# Fitting a nanobody to a helical patch on anaphase-promoting complex subunit 2

How does a binder cover an oily patch of leucine, methionine and phenylalanine while also accommodating an asparagine and a charged arginine? That was the problem posed by a mostly helical site on our target, an anaphase-promoting complex subunit 2 C-terminal domain-containing protein from Protostomia.

The target sequence: MFASQVFWSYILGMLTNLGGLSLDRIHSMLRMFALGGVSEAGECTRQQLRHFLEGKLREGQLICEDDLYKLP

The starting nanobody: EVQLVESGGGQVETGGSLRLSCQASGSTSSIGMYAWFRQRPGKEREFVATIFVKTSSPTYGSSVKGRFTISRDNAKSTVYLQMNSLKPEDTAVYYCYAYAGGEDSWGQGTQVTVSS

Folding the sequences together gives this model.
Amino acid sequence: MFASQVFWSYILGMLTNLGGLSLDRIHSMLRMFALGGVSEAGECTRQQLRHFLEGKLREGQLICEDDLYKLP
Amino acid sequence: EVQLVESGGGQVETGGSLRLSCQASGSTSSIGMYAWFRQRPGKEREFVATIFVKTSSPTYGSSVKGRFTISRDNAKSTVYLQMNSLKPEDTAVYYCYAYAGGEDSWGQGTQVTVSS
């Protein structure tokens, strides 16, 4: 199951602290952290993450420039 | 480029403590995040703790929260893992990780062995 509130908290922390990140970088970092604190399977697929981020773009909580996701 | 060298591993009895250090060198001003991971025998590498440089905000894996503390010394480009109340299940190779300028860097690892 995709735990969107938990993943959103991690994504916010990453973008606040590290700046813009690509889809692949966000995905790899979520999998690294998820193995330590959530399901051992790392259940967020790249496609699930893409759809989640597209929703955040539409809601105005993210922007995307040159394939990097950033906070507005 | 960033290079990472871990130290402070060793053998300790159940209930004991160890402090791991990770010295960063190279382009250390570009480091945005440090972390500790571990690989227990027969298991995949797993997240232990992370700390963001900008906010000094730590996050911990559920199995170590309350027992382990990540910290860093900016002036020395060093990150630490204080491990208290150690259990045999904490036996693992501990790896330092840094994210810097779009790149991952890993240390060679340091062995921690907790005897019963």
């Amino acid at each position: 199951m995709f735990a969107s509130q938990v993943f959103w908290s991690y994504i916010l922390g990453m973008l606040t602290n590290l700046g813009g990140l690509s889809l692949d970088r966000i995905h790899s970092m979520l999998r690294m952290f998820a193995l330590g604190g959530v399901s051992e399977a790392g259940e967020c697929t790249r496609q699930q993450l893409r759809h989640f981020l597209e929703g955040k773009l539409r809601e105005g909580q993210l922007i995307c420039e040159d394939d990097l996701y950033k906070l507005p | 480029e960033v290079q990472l060298v871990e130290s402070g591993g060793g053998q300790v009895e159940t209930g004991g403590s160890l402090r791991l250090s990770c010295q960063a060198s190279g382009s250390t001003s570009s480091i945005g995040m440090y972390a500790w991971f571990r690989q227990r025998p027969g298991k995949e590498r797993e997240f232990v703790a992370t700390i963001f440089v900008k906010t000094s905000s730590p996050t911990y894996g559920s199995s170590v929260k309350g027992r382990f503390t990540i910290s860093r010394d900016n002036a020395k480009s060093t990150v630490y893992l204080q491990m208290n109340s150690l259990k045999p299940e904490d036996t693992a190779v501990y790896y330092c990780y840094a994210y810097a300028g779009g790149e991952d860097s890993w240390g060679q690892g340091t062995q921690v062995t907790v005897s019963s």

All structures and binding outcomes here were computed, and none was measured. Numbering runs sequentially along each chain, without an antibody scheme.

At the start, the binder's CDR2 lay against target N17 and its neighbors, framework aromatics covered target M32 and F33, and CDR3 met target R25 through the backbone of G102 and a salt bridge from D104. A script chose the swaps, building each mutant from the best design so far, the working design.

## T50M

Replacing threonine with methionine at CDR2 position 50 made predicted binding stronger. The threonine had rested on target F33, whereas the methionine had no consistent partner in this model, so the contacts did not explain the gain. M50 entered the working design.

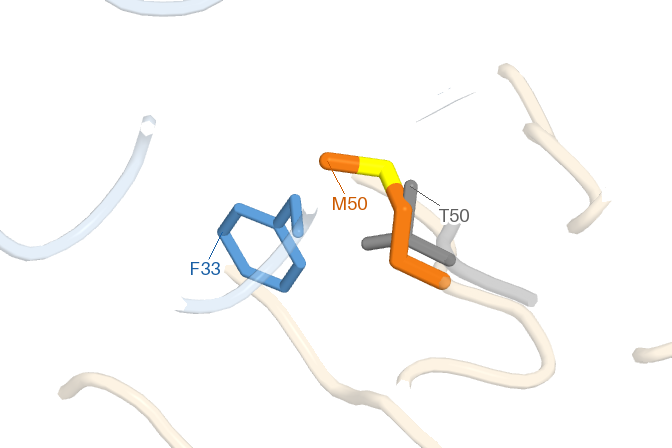
T50M beside target F33, with the old side chain in gray, the new one in orange and the target in blue. Here and below, any dashes link polar atoms that lie close in one sampled model; the description keeps to bonds found in a majority of the models.

## F52H

The CDR2 swap F52H left predicted binding about the same. Phenylalanine had covered target G13, M14, N17 and L18, and histidine reached only the last two. New contacts may have compensated: binder M33 met target L18, and binder A35 and Y97 met target F33. The working design kept F52.

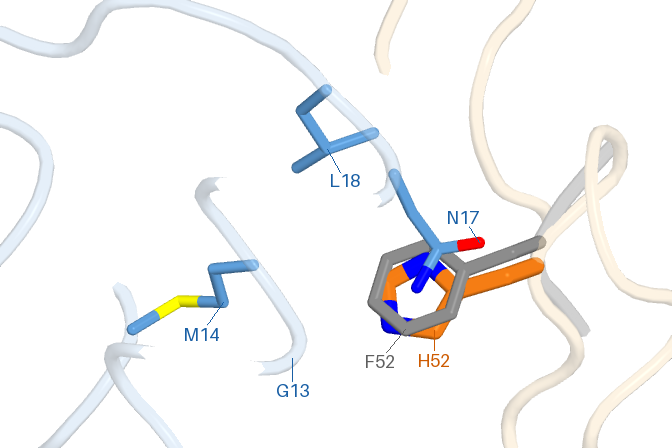
F52H with target G13, M14, N17 and L18.

## M33Y

The calculation favored M33Y, in CDR1. Methionine had touched target M29 and F33, while tyrosine spanned target L18 and M29, plausibly offering both a broad, flat face. Elsewhere, binder F47, T59 and S62 picked up target M32, F33 and G37, respectively, as binder Y97 left M32 and Y99 left M29. Y33 was carried forward.

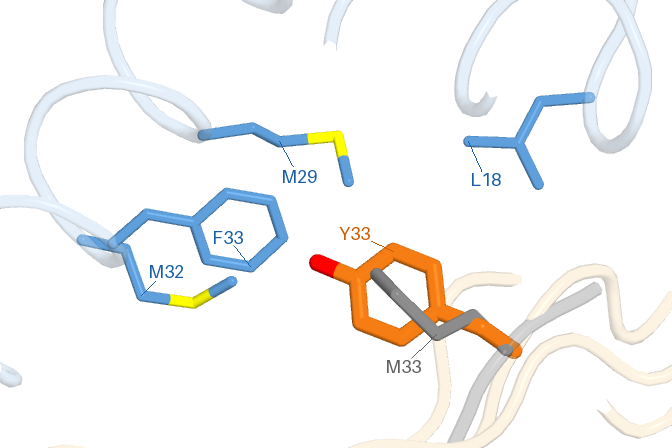
Binder M33Y among target L18, M29, M32 and F33.

## Y33F

Removing that tyrosine's hydroxyl with Y33F weakened predicted binding. Both rings lay against target L18 and M29, so the contacts offered no explanation. The hydroxyl apparently contributed something, although no hydrogen bond partner was identified. Y33 stayed.

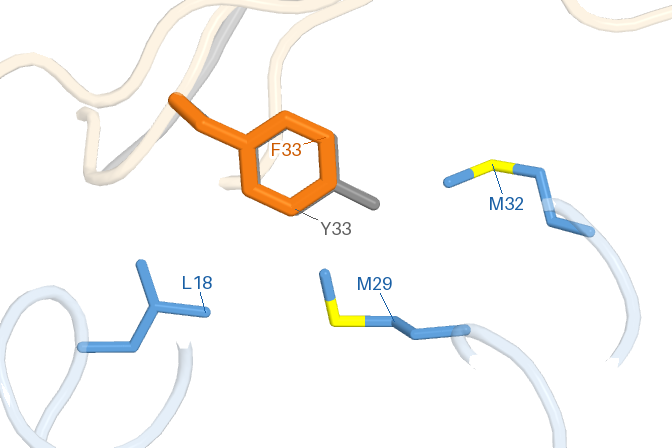
Binder Y33F near target L18, M29 and M32.

## G32P

Next door in CDR1, G32P was strongly disfavored by the calculation. Glycine had only grazed target L18. Proline pressed against it, and binder F47 gained target G36, but binder Y99 lost both L18 and L21 of the target. The added bulk or restricted backbone may have disturbed the neighboring loop, and glycine was retained.

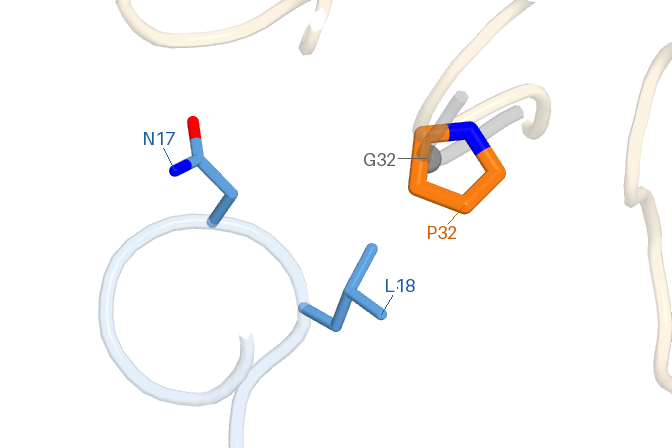
G32P beside target N17 and L18.

## Y99W

Enlarging a CDR3 ring with Y99W made little difference to predicted binding. Tryptophan met target L18, L21 and R25 just as tyrosine had, suggesting that its extra surface found nothing more to cover. The swap was not kept.

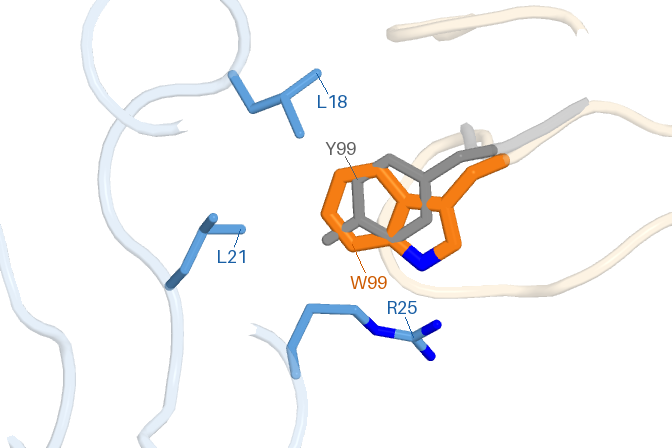
Y99W against target L18, L21 and R25.

## F52Y, P58I and E103G

A mutant combining F52Y and P58I in CDR2 with E103G in CDR3 came out roughly level in the calculation. Y52 preserved the phenylalanine's contacts with target G13, M14, N17 and L18. Binder positions 58 and 103 had no lasting contact with the target before or after. The working design was unchanged.

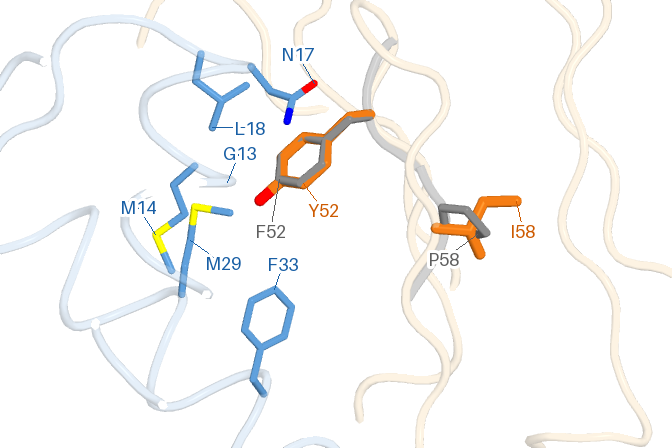
F52Y and P58I with target G13, M14, N17, L18, M29 and F33.

## Y33F, F52L and Y99R

With Y33F, F52L and Y99R together, predicted binding was far weaker. The three original rings, one from each CDR, had converged on target L18. The mutant could not be placed reliably, so its contacts were unknown. Arginine near target R25 might have been repelled, but the loss could not be assigned to any one swap. All three were dropped.

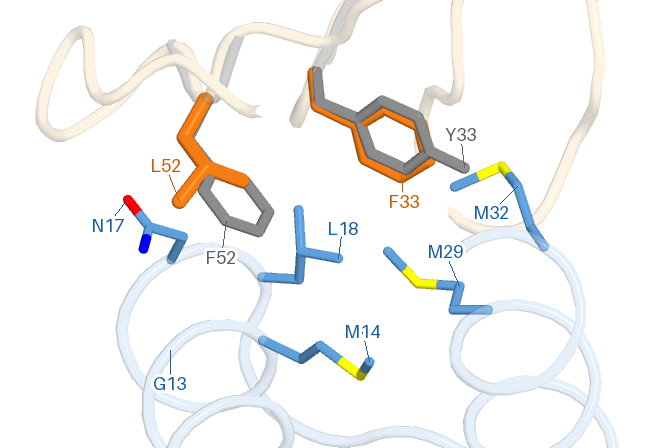
Binder F52L and Y33F laid onto the earlier design's pose, near target G13, M14, N17, L18, M29 and M32.

## F52Y, T59F and Y99F

With F52Y, T59F and Y99F together, predicted binding was stronger. Binder positions 52 and 99 kept their partners. In CDR2, T59 had touched target F33 and V38, and phenylalanine held both while reaching target Y10. That extension of aromatic packing was a plausible source of the gain, although T59F was never tested alone. All three swaps joined the working design.

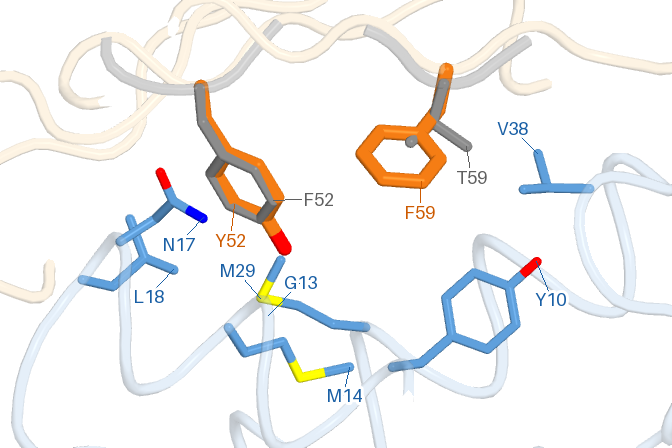
F52Y and T59F with target Y10, G13, M14, N17, L18, M29 and V38.

## Y52F, F99Y and G102F

Two reversions, Y52F and F99Y, combined with G102F in CDR3, were disfavored by the calculation. Binder position 52 exchanged target G13 for M29, and position 99 kept its contacts. G102's backbone hydrogen bond to target R25 gave way to a ring contact with target L68. That may have been a poor trade, though the reversions could also have contributed. None was adopted.

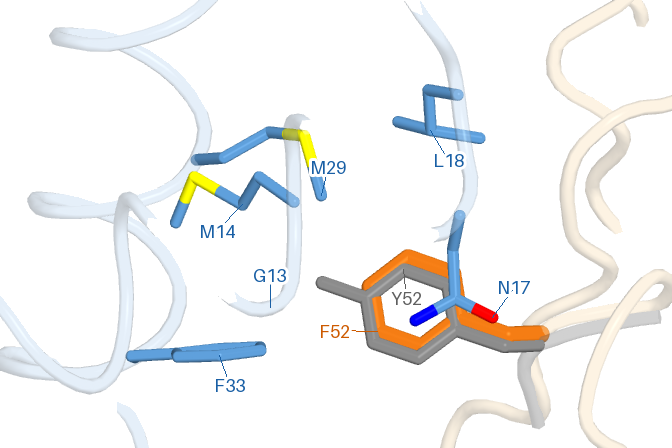
Y52F among target G13, M14, N17, L18, M29 and F33.

## Y33K

Predicted binding became much weaker with Y33K in CDR1. The tyrosine had lain on target L18 and M29, and no trustworthy arrangement emerged for the mutant. Burying a charge against such nonpolar side chains would probably have been costly. The working design kept its tyrosine.

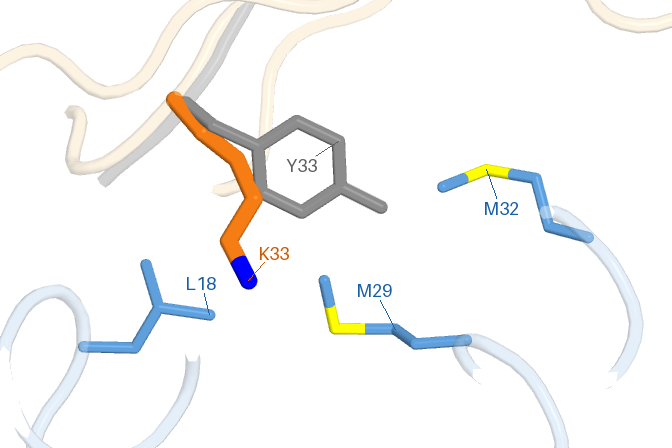
Binder Y33K superimposed on the earlier design's pose, beside target L18, M29 and M32.

## Y33L

An uncharged replacement, Y33L, gave weaker predicted binding and was set aside. Leucine kept target L18 but traded target M29 for F33. Binder F37 and F47 also gained that phenylalanine, and binder Y52 hydrogen-bonded to the target M14 backbone. However, binder F47 lost target M32 and V38, and binder F59 lost target F33. Hydrophobicity alone seemed insufficient to preserve the fit.

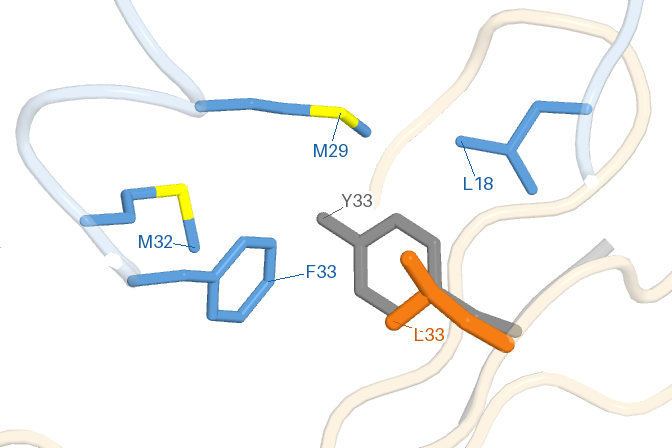
Binder Y33L with target L18, M29, M32 and F33.

## Y33E, Y52F and D104E

The combination of Y33E, Y52F and D104E was heavily disfavored by the calculation. Binder E33 gave up target L18 and M29 for a salt bridge to R25, while the bridge from CDR3 position 104 disappeared. Position 52 held its contacts and binder F47 gained target F33, but binder F59 lost target F33 and V38, and F99 lost target L18. The relocated salt bridge apparently could not make up for the lost packing, and the mutant was discarded.

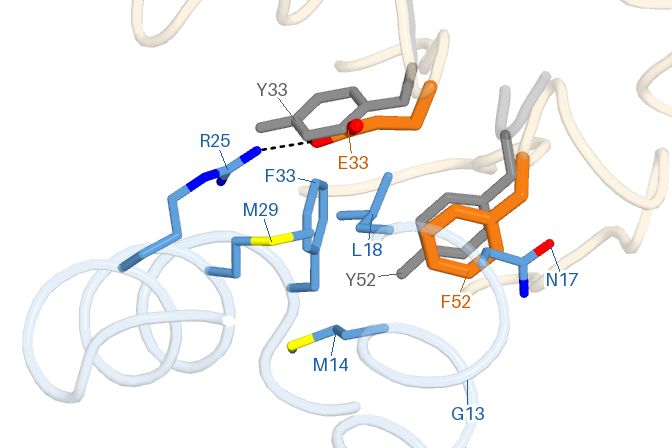
Binder Y52F and Y33E with target residues including N17, L18, R25 and M29.

## G32Y

Putting a ring into CDR1 with G32Y made predicted binding far weaker. Like proline, tyrosine turned a glancing touch on target L18 into full contact, while binder position 99 lost target L18 and L21. Binder F47 gained target F33, and S62 switched from packing against target G37 to hydrogen-bonding its backbone. The repeated loss suggested that a side chain here crowded CDR3 away. G32 remained.

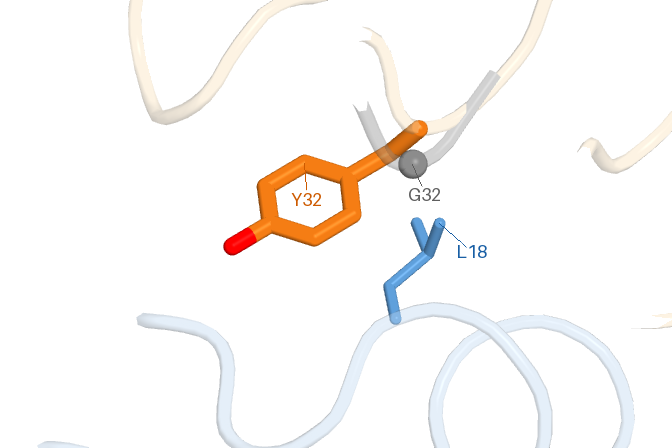
G32Y next to target L18.

## Y52Q

In CDR2, Y52Q sharply weakened predicted binding. Tyrosine had covered target G13, M14, N17 and L18, and the mutant's placement was too uncertain to interpret. Since polar histidine had been tolerated earlier, the missing ring seemed a likelier cause than polarity alone. Y52 was retained.

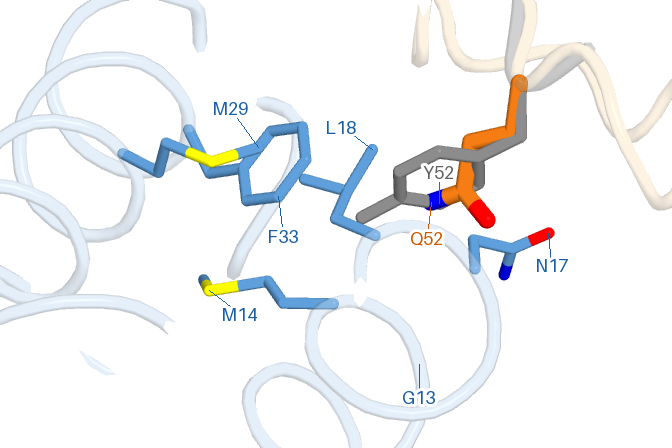
Y52Q overlaid on the earlier design's pose, with target G13, M14, N17, L18, M29 and F33.

## F99M

The calculation was essentially indifferent to F99M in CDR3. Methionine held target L18 and R25 but let go of L21, while binder Y52 gained target M29. A flexible hydrophobic chain could apparently stand in for the ring here. With no clear gain, F99 stayed.

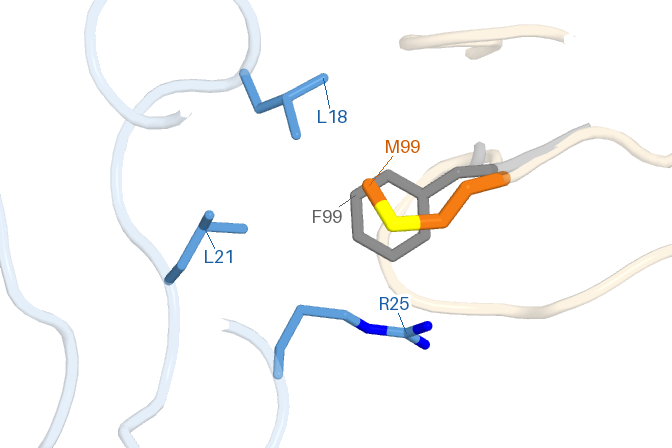
F99M beside target L18, L21 and R25.

## Y33I

The CDR1 mutant Y33I had much weaker predicted binding and was not kept. Isoleucine retained target L18 and M29 and added target F33. As with leucine, binder F37 and F47 gained target F33, F47 lost target M32 and V38, and F59 lost target F33. Binder Y97 also regained target M32. Branching near the backbone may have hurt, but the contacts did not explain why the penalty exceeded leucine's.

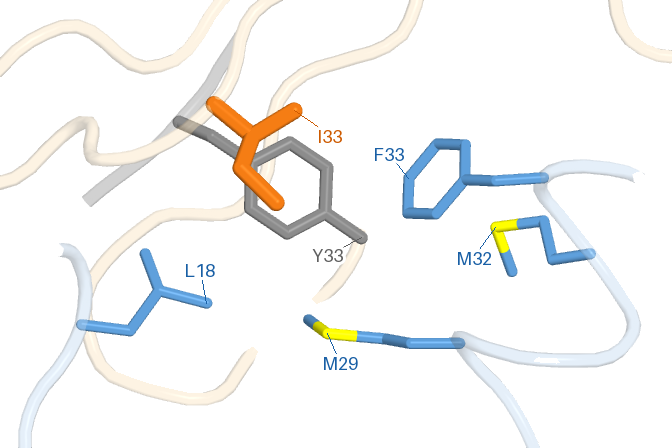
Binder Y33I among target L18, M29, M32 and F33.

## F59W

A larger CDR2 ring, F59W, was disfavored by the calculation. Tryptophan still touched target Y10, F33 and V38. However, binder Y52 lost target G13, and binder M50 lost a contact it had by then acquired with target F33. The extra bulk probably displaced its neighbors, and F59 stayed.

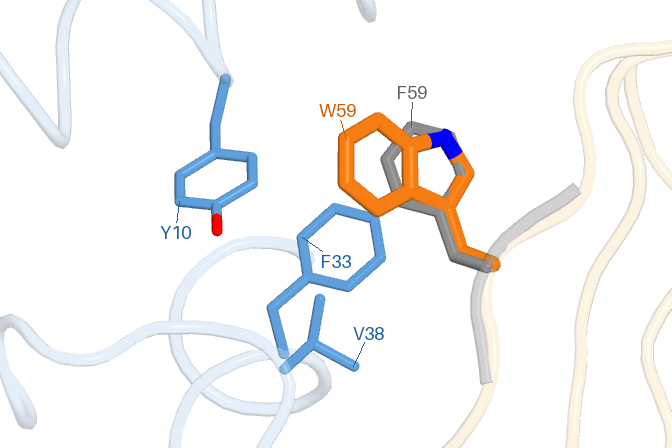
F59W against target Y10, F33 and V38.

## M33Y, T50M, F52Y, T59F and Y99F together

The best design overall carried these five swaps, and its predicted binding was far stronger than the starting nanobody's, with a confidently modelled interface.

Its sequence: EVQLVESGGGQVETGGSLRLSCQASGSTSSIGYYAWFRQRPGKEREFVAMIYVKTSSPFYGSSVKGRFTISRDNAKSTVYLQMNSLKPEDTAVYYCYAFAGGEDSWGQGTQVTVSS

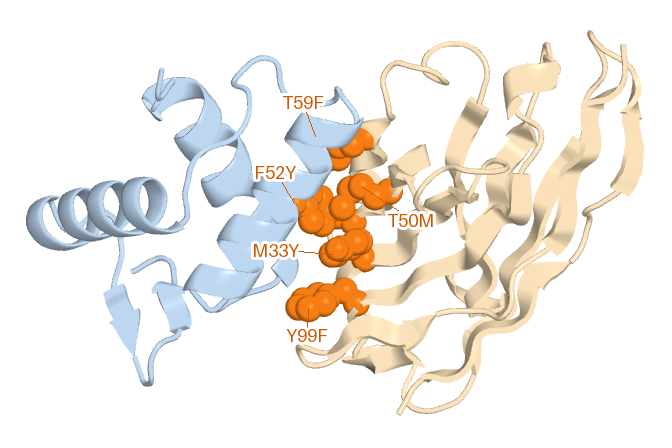
The whole final complex, with the target in pale blue, the binder in pale orange and side chains that differ from the start as orange spheres.

So what did this target want? The predictions favored three binder side chains gathered around target L18. Position 33 did best with tyrosine, position 52 appeared to need an aromatic ring, and position 99 accepted several rings or methionine. Around target F33, they favored methionine over threonine at binder position 50, and phenylalanine over tryptophan at 59, with framework F37 and F47 covering target M32.

The favored design also held polar contacts. Binder K54 hydrogen-bonded to the target T16 backbone, T55 to target N17, and S62 to target G36 through their backbones, while G102 and D104 engaged target R25. None of these was tested in isolation.

The predictions argued against bulk in place of binder G32, charged or branched aliphatic residues at 33, and glutamine at 52. Above all, they tended to favor new contacts that left the packing around target L18 and F33 intact.